# Nanobody edits against a bacterial response regulatory domain-containing protein

Target, a bacterial response regulatory domain-containing protein: MDKAILCVDDEKSILDSLKGQLKRNLGHDFIIEQAEDAKEAMEVLEELMLEQDIQVVVIVSDWLMPDIKGDEFLTEVHARWPGIKKILLTGHANVDAVQRLTNNDSLYAMLQKPWQEDELINTIQSGL

Starting nanobody, numbered sequentially along its chain: EVQLVESGGGLVQAGGSLRLSCVASGITLSPFLNAWYRQPPGNERDWVATILSKQPFIADSVKGRFTVSRDNAKNTLYLQMNSLEPEDTATYYCWDGANKIWGQGTLVTVSS

Modelled complex:
């Protein structure tokens, strides 16, 4: 079964950086997919996991795609596919969202923007 | 053998301070996600604080009075509680996100 990592961020420069770093370090073993918002991310998840039999193992998602509530997206993903490790990538997180994600056991880890490549890779690999 | 053990609870007068410790044994605490909860007598368990990696997030009801920290070398999560109020009376539990386990709880009683 092929495995994938999904990156979600509304800024193309962020997605390009994530994709480049992940492909360099993990691209031999994982398909690296991307989405620009929660709606596209959900469509990609459904296509990969339900239609193509590709297991998404990690999501790296921006919380605030601007004013988009990434915590609601990650909570929904956790409800449907609880086995996916969800990593929040954020410049700022708010208390209400962290409470909701902690209560629902939805997050695996958080990284702050700007991030270090080796920290991102190590965090993802610790979840595998 | 795998467990989280809270300590540092007890009886304290209002305005006092306590520091709770949660020591993991048989496992390593998640370096990414740990939390404190509390259960007041006769009530449901309430979220108190989460530490994500190195960044603390504190419930509004205790913000400015409580702080959370983790010492990875000691495999220990801490909750520093200052300016305690009777409403803070509860059993306090720690939670580890990597292993999805809870501690047994430590009772904090704040008297008037």
């Amino acid at each position: 079964m092929d495995k994938a990592i999904l990156c979600v961020d509304d800024e193309k420069s962020i997605l390009d950086s994530l994709k480049g770093q992940l492909k360099r370090n993990l691209g031999h073993d994982f398909i690296i997919e991307q989405a620009e918002d929660a709606k596209e991310a959900m469509e990609v998840l459904e296509e990969l996991m339900l239609e193509q039999d590709i297991q998404v193992v990690v999501i790296v998602s921006d919380w605030l795609m601007p004013d988009i509530k990434g915590d609601e997206f990650l909570t929904e993903v956790h409800a449907r596919w609880p086995g996916i490790k969800k990593i929040l990538l954020t410049g700022h997180a708010n208390v209400d969202a962290v409470q909701r994600l902690t209560n629902n056991d939805s997050l695996y880890a958080m990284l702050q923007k700007p991030w270090q490549e080796d920290e991102l890779i190590n965090t993802i690999q610790s979840g595998l | 053998e795998v467990q989280l053990v809270e300590s540092g609870g007890g009886l304290v007068q209002a305005g006092g301070s306590l520091r709770l410790s949660c020591v993991a044994s048989g496992i390593t605490l998640s370096p990414f996600l740990n939390a404190w909860y509390r259960q007041p007598p006769g009530n449901e368990r309430d979220w108190v604080a989460t530490i994500l990696s190195k960044q603390p997030f504190i419930a509004d009801s205790v913000k400015g009075r409580f702080t959370v920290s983790r010492d990875n070398a000691k495999n220990t999560l801490y909750l520093q509680m200052n300016s305690l109020e009777p409403e803070d009376t509860a059993t306090y539990y720690c939670w580890d996100g990597a292993n999805k386990i809870w501690g047994q709880g430590t009772l904090v009683t704040v008297s008037s």

All structures here were computed, and every effect on binding is a prediction rather than a measurement.

## Trial 1

Gln55Thr/Phe57Ile was predicted to bind far worse than the starting design. In the binder's CDR2, Gln55 had hydrogen-bonded to target Gln112, and Phe57 had rested against target Ala93 and Val98. The variant could not be placed reliably. Its shorter, branched side chains may have lacked the necessary reach, and the edits were dropped.

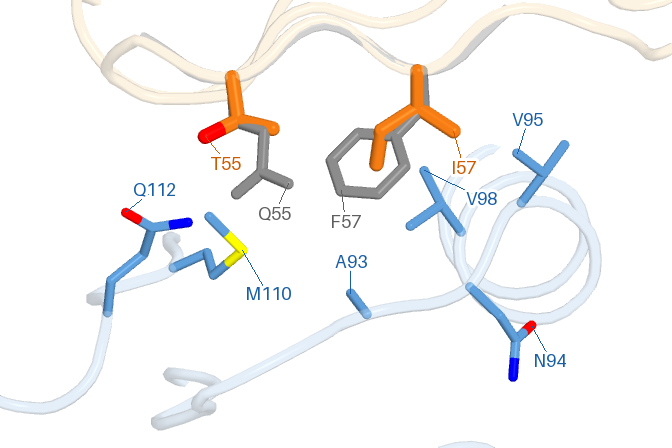
Gln55Thr/Phe57Ile overlaid on the earlier pose near target Ala93, Val98 and Gln112, with old side chains gray, new ones orange and target residues blue. In every panel, a dashed line is a polar contact in that particular model; the text goes by what most predictions agree on, which may be fewer bonds.

## Trial 2

With Leu33Arg/Ser53Arg, predicted affinity was much lower. Binder Leu33 in CDR1 had made a nonpolar contact with target Leu107, while Ser53 in CDR2 had only grazed target Met110. No dependable binding mode emerged, perhaps because long, charged arginines were hard to accommodate beside these hydrophobic residues.

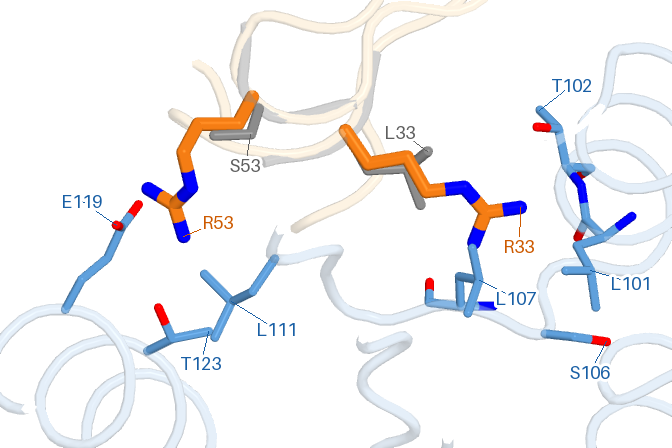
Leu33Arg/Ser53Arg overlaid on the earlier pose, near target Leu107, Leu111 and Glu119.

## Trial 3

Leu52Val/Phe57Val was predicted to diminish binding sharply. Binder Leu52 in CDR2 had lain against target Val98 and Met110, and Phe57 against target Ala93 and Val98. Valines kept the nonpolar chemistry but offered less surface, which may explain why the modeled complex became uncertain.

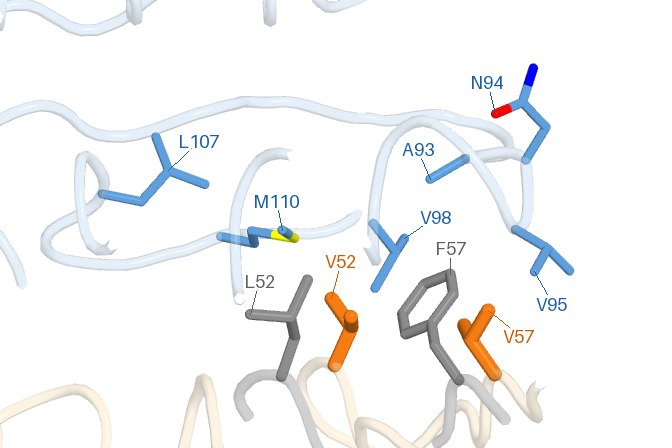
Leu52Val/Phe57Val with target Ala93, Val98 and Met110.

## Trial 4

Leu33Arg/Leu52Tyr came out far behind in the prediction. It replaced the binder leucines that had covered target Leu107, Val98 and Met110, and gave no trustworthy placement. A charge at position 33 or a bulky ring at 52 could each have disturbed the hydrophobic fit.

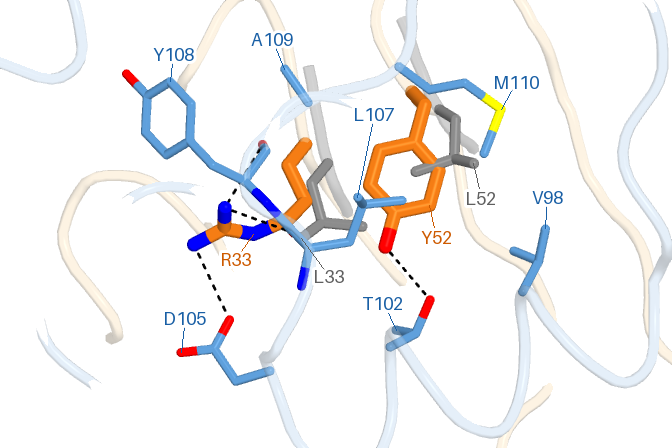
Leu33Arg/Leu52Tyr with target Val98, Leu107 and Met110.

## Trial 5

Gly97Gln/Ala98Pro was predicted to boost binding. Neither original CDR3 residue had touched the target consistently. Binder Gln97 now hydrogen-bonded to the backbone of target loop residues Asn103, Asn104 and Leu107, and Pro98 lay against target Tyr108. Glutamine's amide suits exposed backbone because it both donates and accepts hydrogen bonds, while proline may have stiffened CDR3.

Elsewhere, binder Leu33 gained target Met110, Leu52 gained target Gln112, and Trp95 shifted from target Thr102 to Asn103. The pair was carried forward as the best design so far.

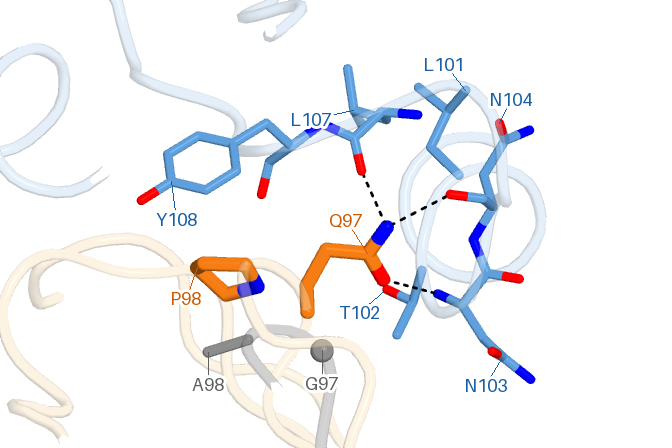
Gly97Gln/Ala98Pro with target Asn103, Asn104, Leu107 and Tyr108.

## Trial 6

Pro31Ala/Leu52Phe was predicted to be severely damaging relative to the trial 5 design. Binder Pro31 in CDR1 had touched target Glu119, and Leu52 had sat against the target strand at Met110 and Gln112. The variant's position was unresolved. Alanine may have loosened CDR1, or phenylalanine may have fitted the strand poorly.

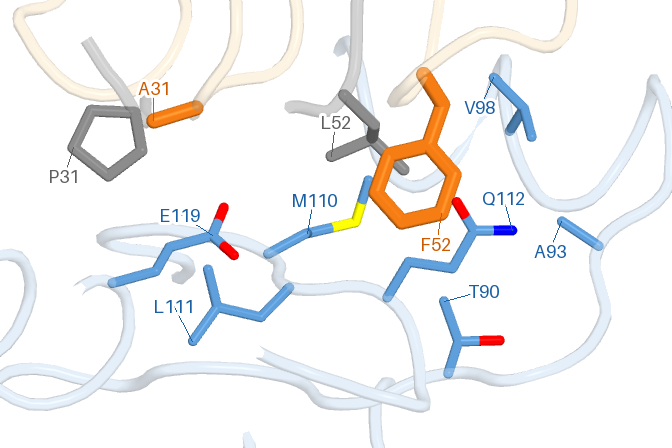
Pro31Ala/Leu52Phe with target Met110, Gln112 and Glu119.

## Trial 7

Predicted affinity fell steeply with Thr50Ile/Leu52Asp. Binder Thr50 in CDR2 had touched target Val98 and hydrogen-bonded to target Thr102. Isoleucine lacks a hydroxyl for that bond, and aspartate put a charge where Leu52 had met target Met110. Either might explain the absence of a reliable complex.

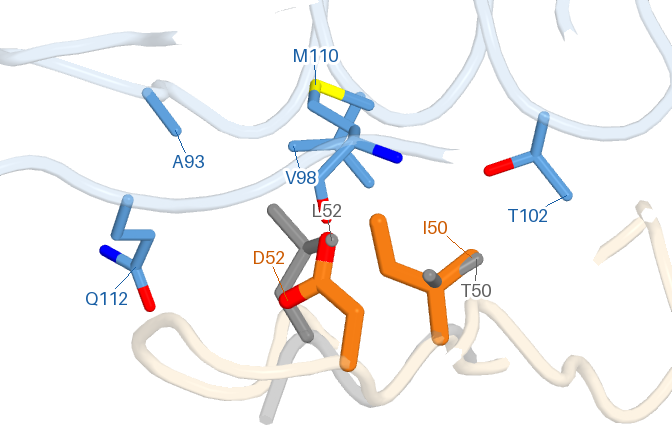
Thr50Ile/Leu52Asp overlaid on the earlier pose, near target Val98, Thr102 and Met110.

## Trial 8

Phe32Tyr/Gln97Asn was predicted to be tolerated, with essentially no change in binding. Binder Phe32 in CDR1 had leaned on target helix residues Thr123 and Ser126; tyrosine hydrogen-bonded to both and touched target Ala109. The shorter Asn97 bonded to the backbone of target Leu107 and Tyr108, giving up Asn103 and Asn104.

Binder Trp95 gained a bond to the target Thr102 backbone, while Ser53 lost one to target Glu119. Gains and losses apparently balanced, and the trial 5 design was retained.

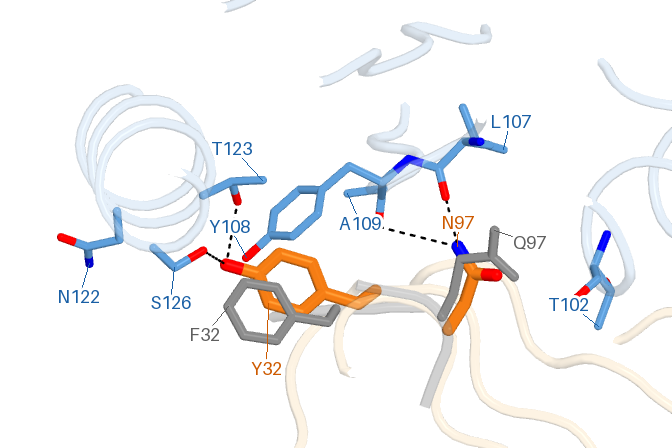
Phe32Tyr/Gln97Asn with target Leu107, Tyr108, Thr123 and Ser126.

## Trial 9

Pro31Asp/Phe57Leu was predicted to bind much worse, and no credible pose was found. Aspartate brought a negative charge to the position where binder Pro31 had touched target Glu119, inviting repulsion. Leucine may also have been too small to replace the Phe57 ring, which had spread across target Ala93, Asn94, Val95 and Val98.

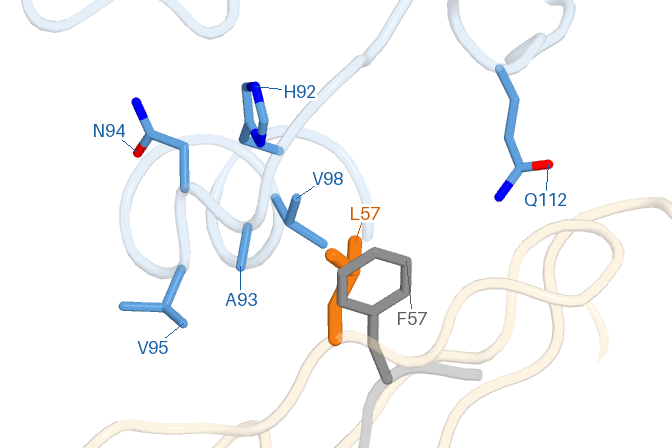
Phe57Leu with target Ala93, Asn94, Val95 and Val98.

## Trial 10

Phe32Tyr/Trp95Phe came out behind in the prediction. Binder Tyr32 hydrogen-bonded to target Thr123 and the Glu119 backbone and touched target Leu111. In CDR3, Trp95 had rested on target Asn103, whereas the smaller phenylalanine merely brushed target Thr102. Since Tyr32 had been tolerated in trial 8, losing the tryptophan was the likelier cause, although neither edit was tested alone.

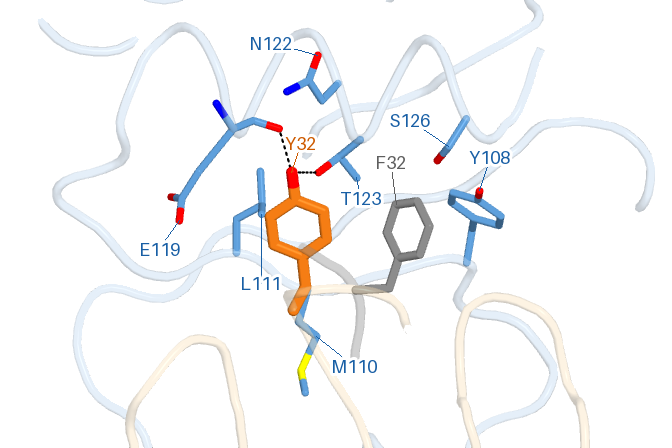
Phe32Tyr with target Leu111, Glu119 and Thr123.

## Trial 11

For Pro31Ala/Leu52Glu, predicted affinity was far lower. The contacts of binder Pro31 with target Glu119 and of Leu52 with target Met110 and Gln112 gave way to an uncertain arrangement. Burying glutamate against methionine would be costly, but Pro31Ala, shared with trial 6, could also have been responsible.

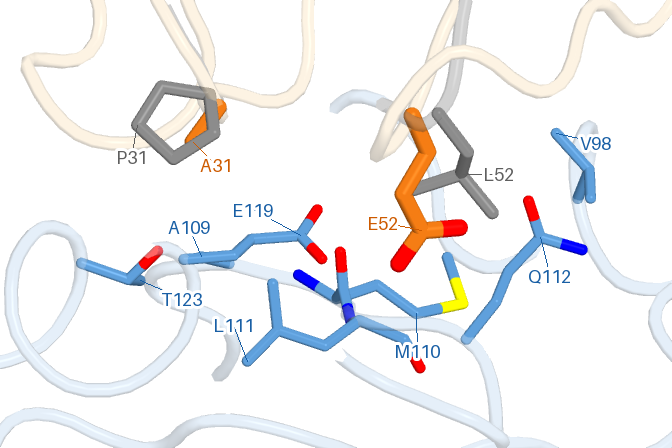
Pro31Ala/Leu52Glu overlaid on the earlier pose, near target Met110, Gln112 and Glu119.

## Trial 12

Leu33Phe/Gln55Glu was predicted to be strongly advantageous. Binder Leu33 had contacted target Thr102 and Met110; phenylalanine lay against target Thr102, Leu107 and Ala109. Glu55 preserved the hydrogen bond to target Gln112, though with less packing, and framework Trp47 gained contact with target Thr102.

The broader ring plausibly filled this largely nonpolar patch better, but a contribution from glutamate could not be excluded. Both edits entered the best design so far.

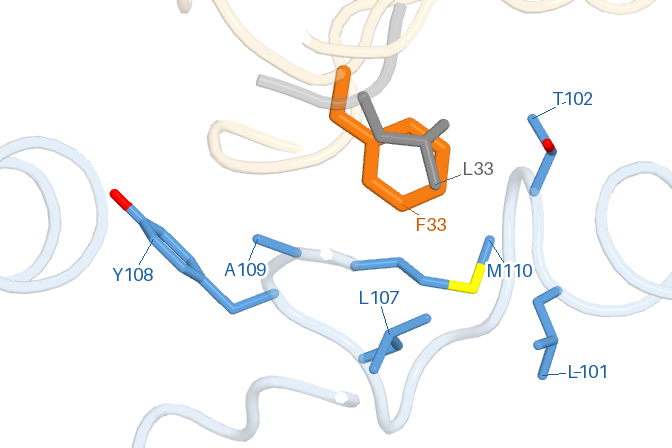
Leu33Phe with target Thr102, Leu107, Ala109 and Met110.

## Trial 13

Phe32Arg/Leu52Val fell far behind the trial 12 design in the prediction. Binder Phe32 had covered target Tyr108, Ala109, Thr123 and Ser126, but arginine only skimmed Tyr108. Val52 still reached target Met110.

Binder Phe33 gained target Leu101, and framework Tyr37 bonded to target Asn103. However, Trp95 and Gln97 lost their hold on that asparagine, and Glu55 lost its bond to target Gln112, suggesting that the binder had settled less favorably overall.

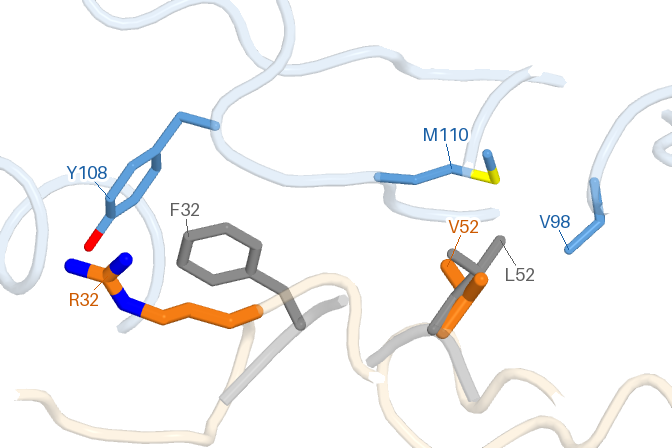
Phe32Arg/Leu52Val with target Val98, Tyr108 and Met110, with the old binder overlaid on the new pose.

## Trial 14

Leu52Pro/Ser53Ala was predicted to weaken binding greatly. Binder Pro52 kept the contact with target Met110 and added Gln112, while Ala53 touched target Leu111 but could not form serine's hydrogen bond to target Glu119.

Binder Tyr37 and the Glu55 backbone gained bonds to target Asn103 and Gln112, respectively. In CDR3, Trp95 and Gln97 let go of target Asn103, and Lys100 lost its bond to the target Leu107 backbone. Proline may have reshaped CDR2 enough to shift the distant CDR3.

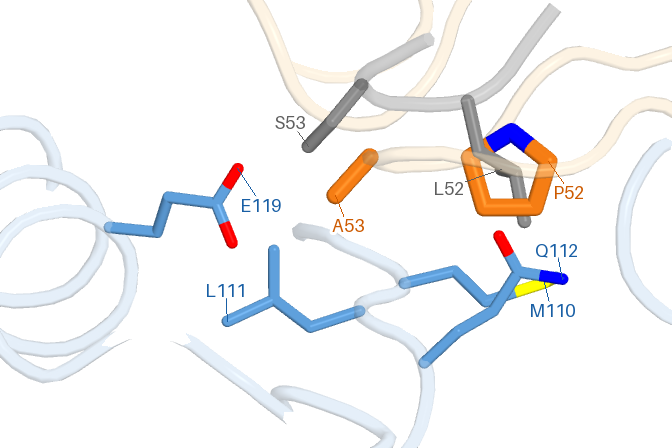
Leu52Pro/Ser53Ala with target Met110, Leu111, Gln112 and Glu119.

## Trial 15

Phe32His/Phe33Leu was predicted to bind worse. Binder His32 left target Tyr108 and Ser126 but hydrogen-bonded to target Thr123 and the Met110 backbone. Leu33 touched target Leu107, Ala109 and Met110, yet both it and Trp47 lost target Thr102. Together with trial 12, this suggested that the ring at position 33 mattered more than extra polar contacts at 32.

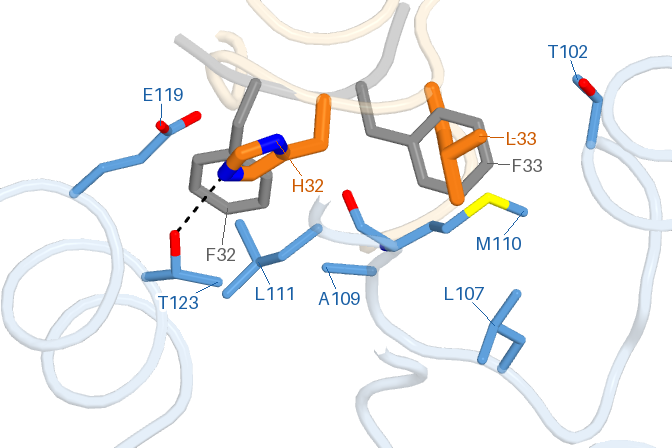
Phe32His/Phe33Leu with target Thr102, Leu107, Met110 and Thr123.

## Trial 16

Predicted affinity was higher with Phe32Pro/Lys54Arg. Binder Pro32 made no lasting contact, but neighboring Pro31 took over target Tyr108, Ala109 and Thr123 from the former Phe32. In CDR2, Lys54 had been unengaged, whereas arginine hydrogen-bonded to the backbone of target Pro114.

Consecutive prolines may have held CDR1 in a suitable shape, and arginine's guanidinium is a good donor to backbone carbonyls. Their contributions were not separated, and both were carried forward.

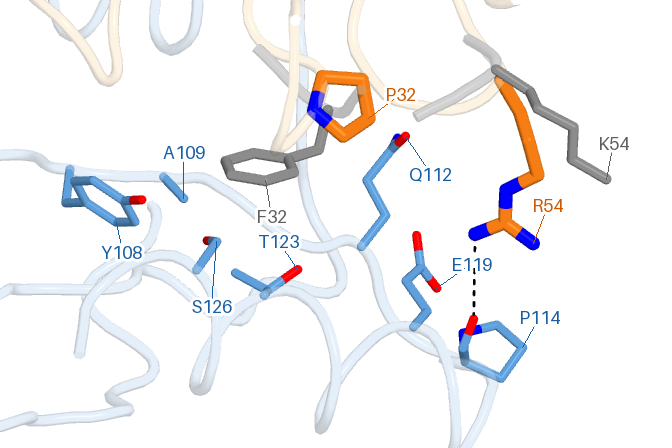
Phe32Pro/Lys54Arg with target Tyr108, Ala109, Pro114 and Thr123.

## Trial 17

Pro31Phe/Leu52Thr was predicted to be highly damaging against the trial 16 design, leaving no well-defined complex. Binder Pro31 had nestled against target Tyr108, Ala109 and Thr123, where phenylalanine may have been too bulky or left the loop too flexible. Threonine also offered less nonpolar surface than Leu52 had presented to target Met110 and Gln112.

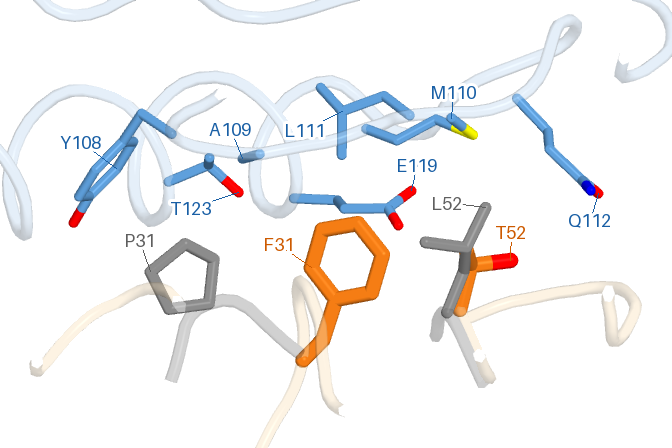
Pro31Phe/Leu52Thr with target Tyr108, Ala109, Met110, Gln112 and Thr123.

## Trial 18

Asn34Gln/Ile58Tyr was predicted to bind far worse. Binder position 34 in CDR1 had no persistent target contact before or after, and position 58 in CDR2 only grazed target Val95 in both forms. Binder Phe33 lost target Leu107, but the contacts did not explain so large a drop. The edits were discarded.

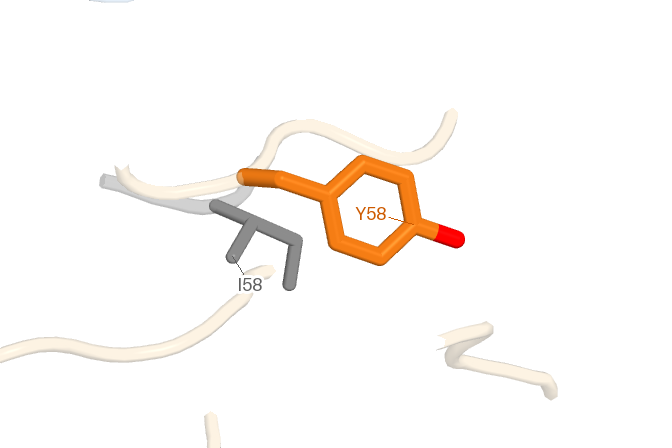
Ile58Tyr, with no target residue close enough to be drawn.

## Final design and what the target favors

The best design overall came from trial 16 and carried Phe32Pro/Leu33Phe/Lys54Arg/Gln55Glu/Gly97Gln/Ala98Pro. It was predicted to bind far better than the starting nanobody, with a confidently modeled interface.

Final sequence: EVQLVESGGGLVQAGGSLRLSCVASGITLSPPFNAWYRQPPGNERDWVATILSREPFIADSVKGRFTVSRDNAKNTLYLQMNSLEPEDTATYYCWDQPNKIWGQGTLVTVSS

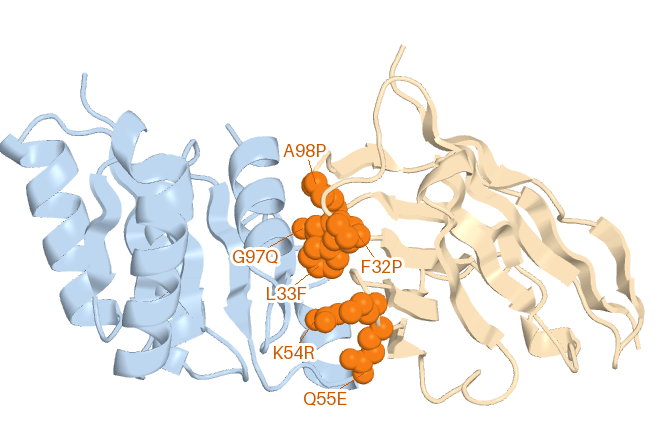
The whole final complex, with the target pale blue, the binder pale orange and side chains that differ from the start as orange spheres.

The predictions favored a hydrophobic center: binder Phe33 against target Thr102, Leu107, Ala109 and Met110, Leu52 against the target strand, and Phe57 across target Ala93 to Val95 and Val98. Framework Tyr37 and Trp47 helped cover target Thr102, and Trp95 lay on target Asn103. Compact prolines at binder positions 31 and 98 suited target Tyr108, while position 32 needed no contact of its own when it was proline.

Around this center, the predictions favored polar side chains that reached specific partners. Binder Thr50, Ser53 and Glu55 bonded to target Thr102, Glu119 and Gln112, respectively. Arg54 reached the target backbone at Pro114, and Gln97 and Lys100 reached it in the loop spanning Asn103 to Leu107. Added hydrogen bonds at position 32 brought no predicted net gain.

The predictions disfavored arginine at binder position 33, smaller side chains at 57 or 95, and every tested replacement of Pro31 or Leu52, whether larger, smaller or charged. They also warranted caution at positions 34 and 58, despite little direct contact there. Because all edits were made in pairs, these single-position preferences remain inferences.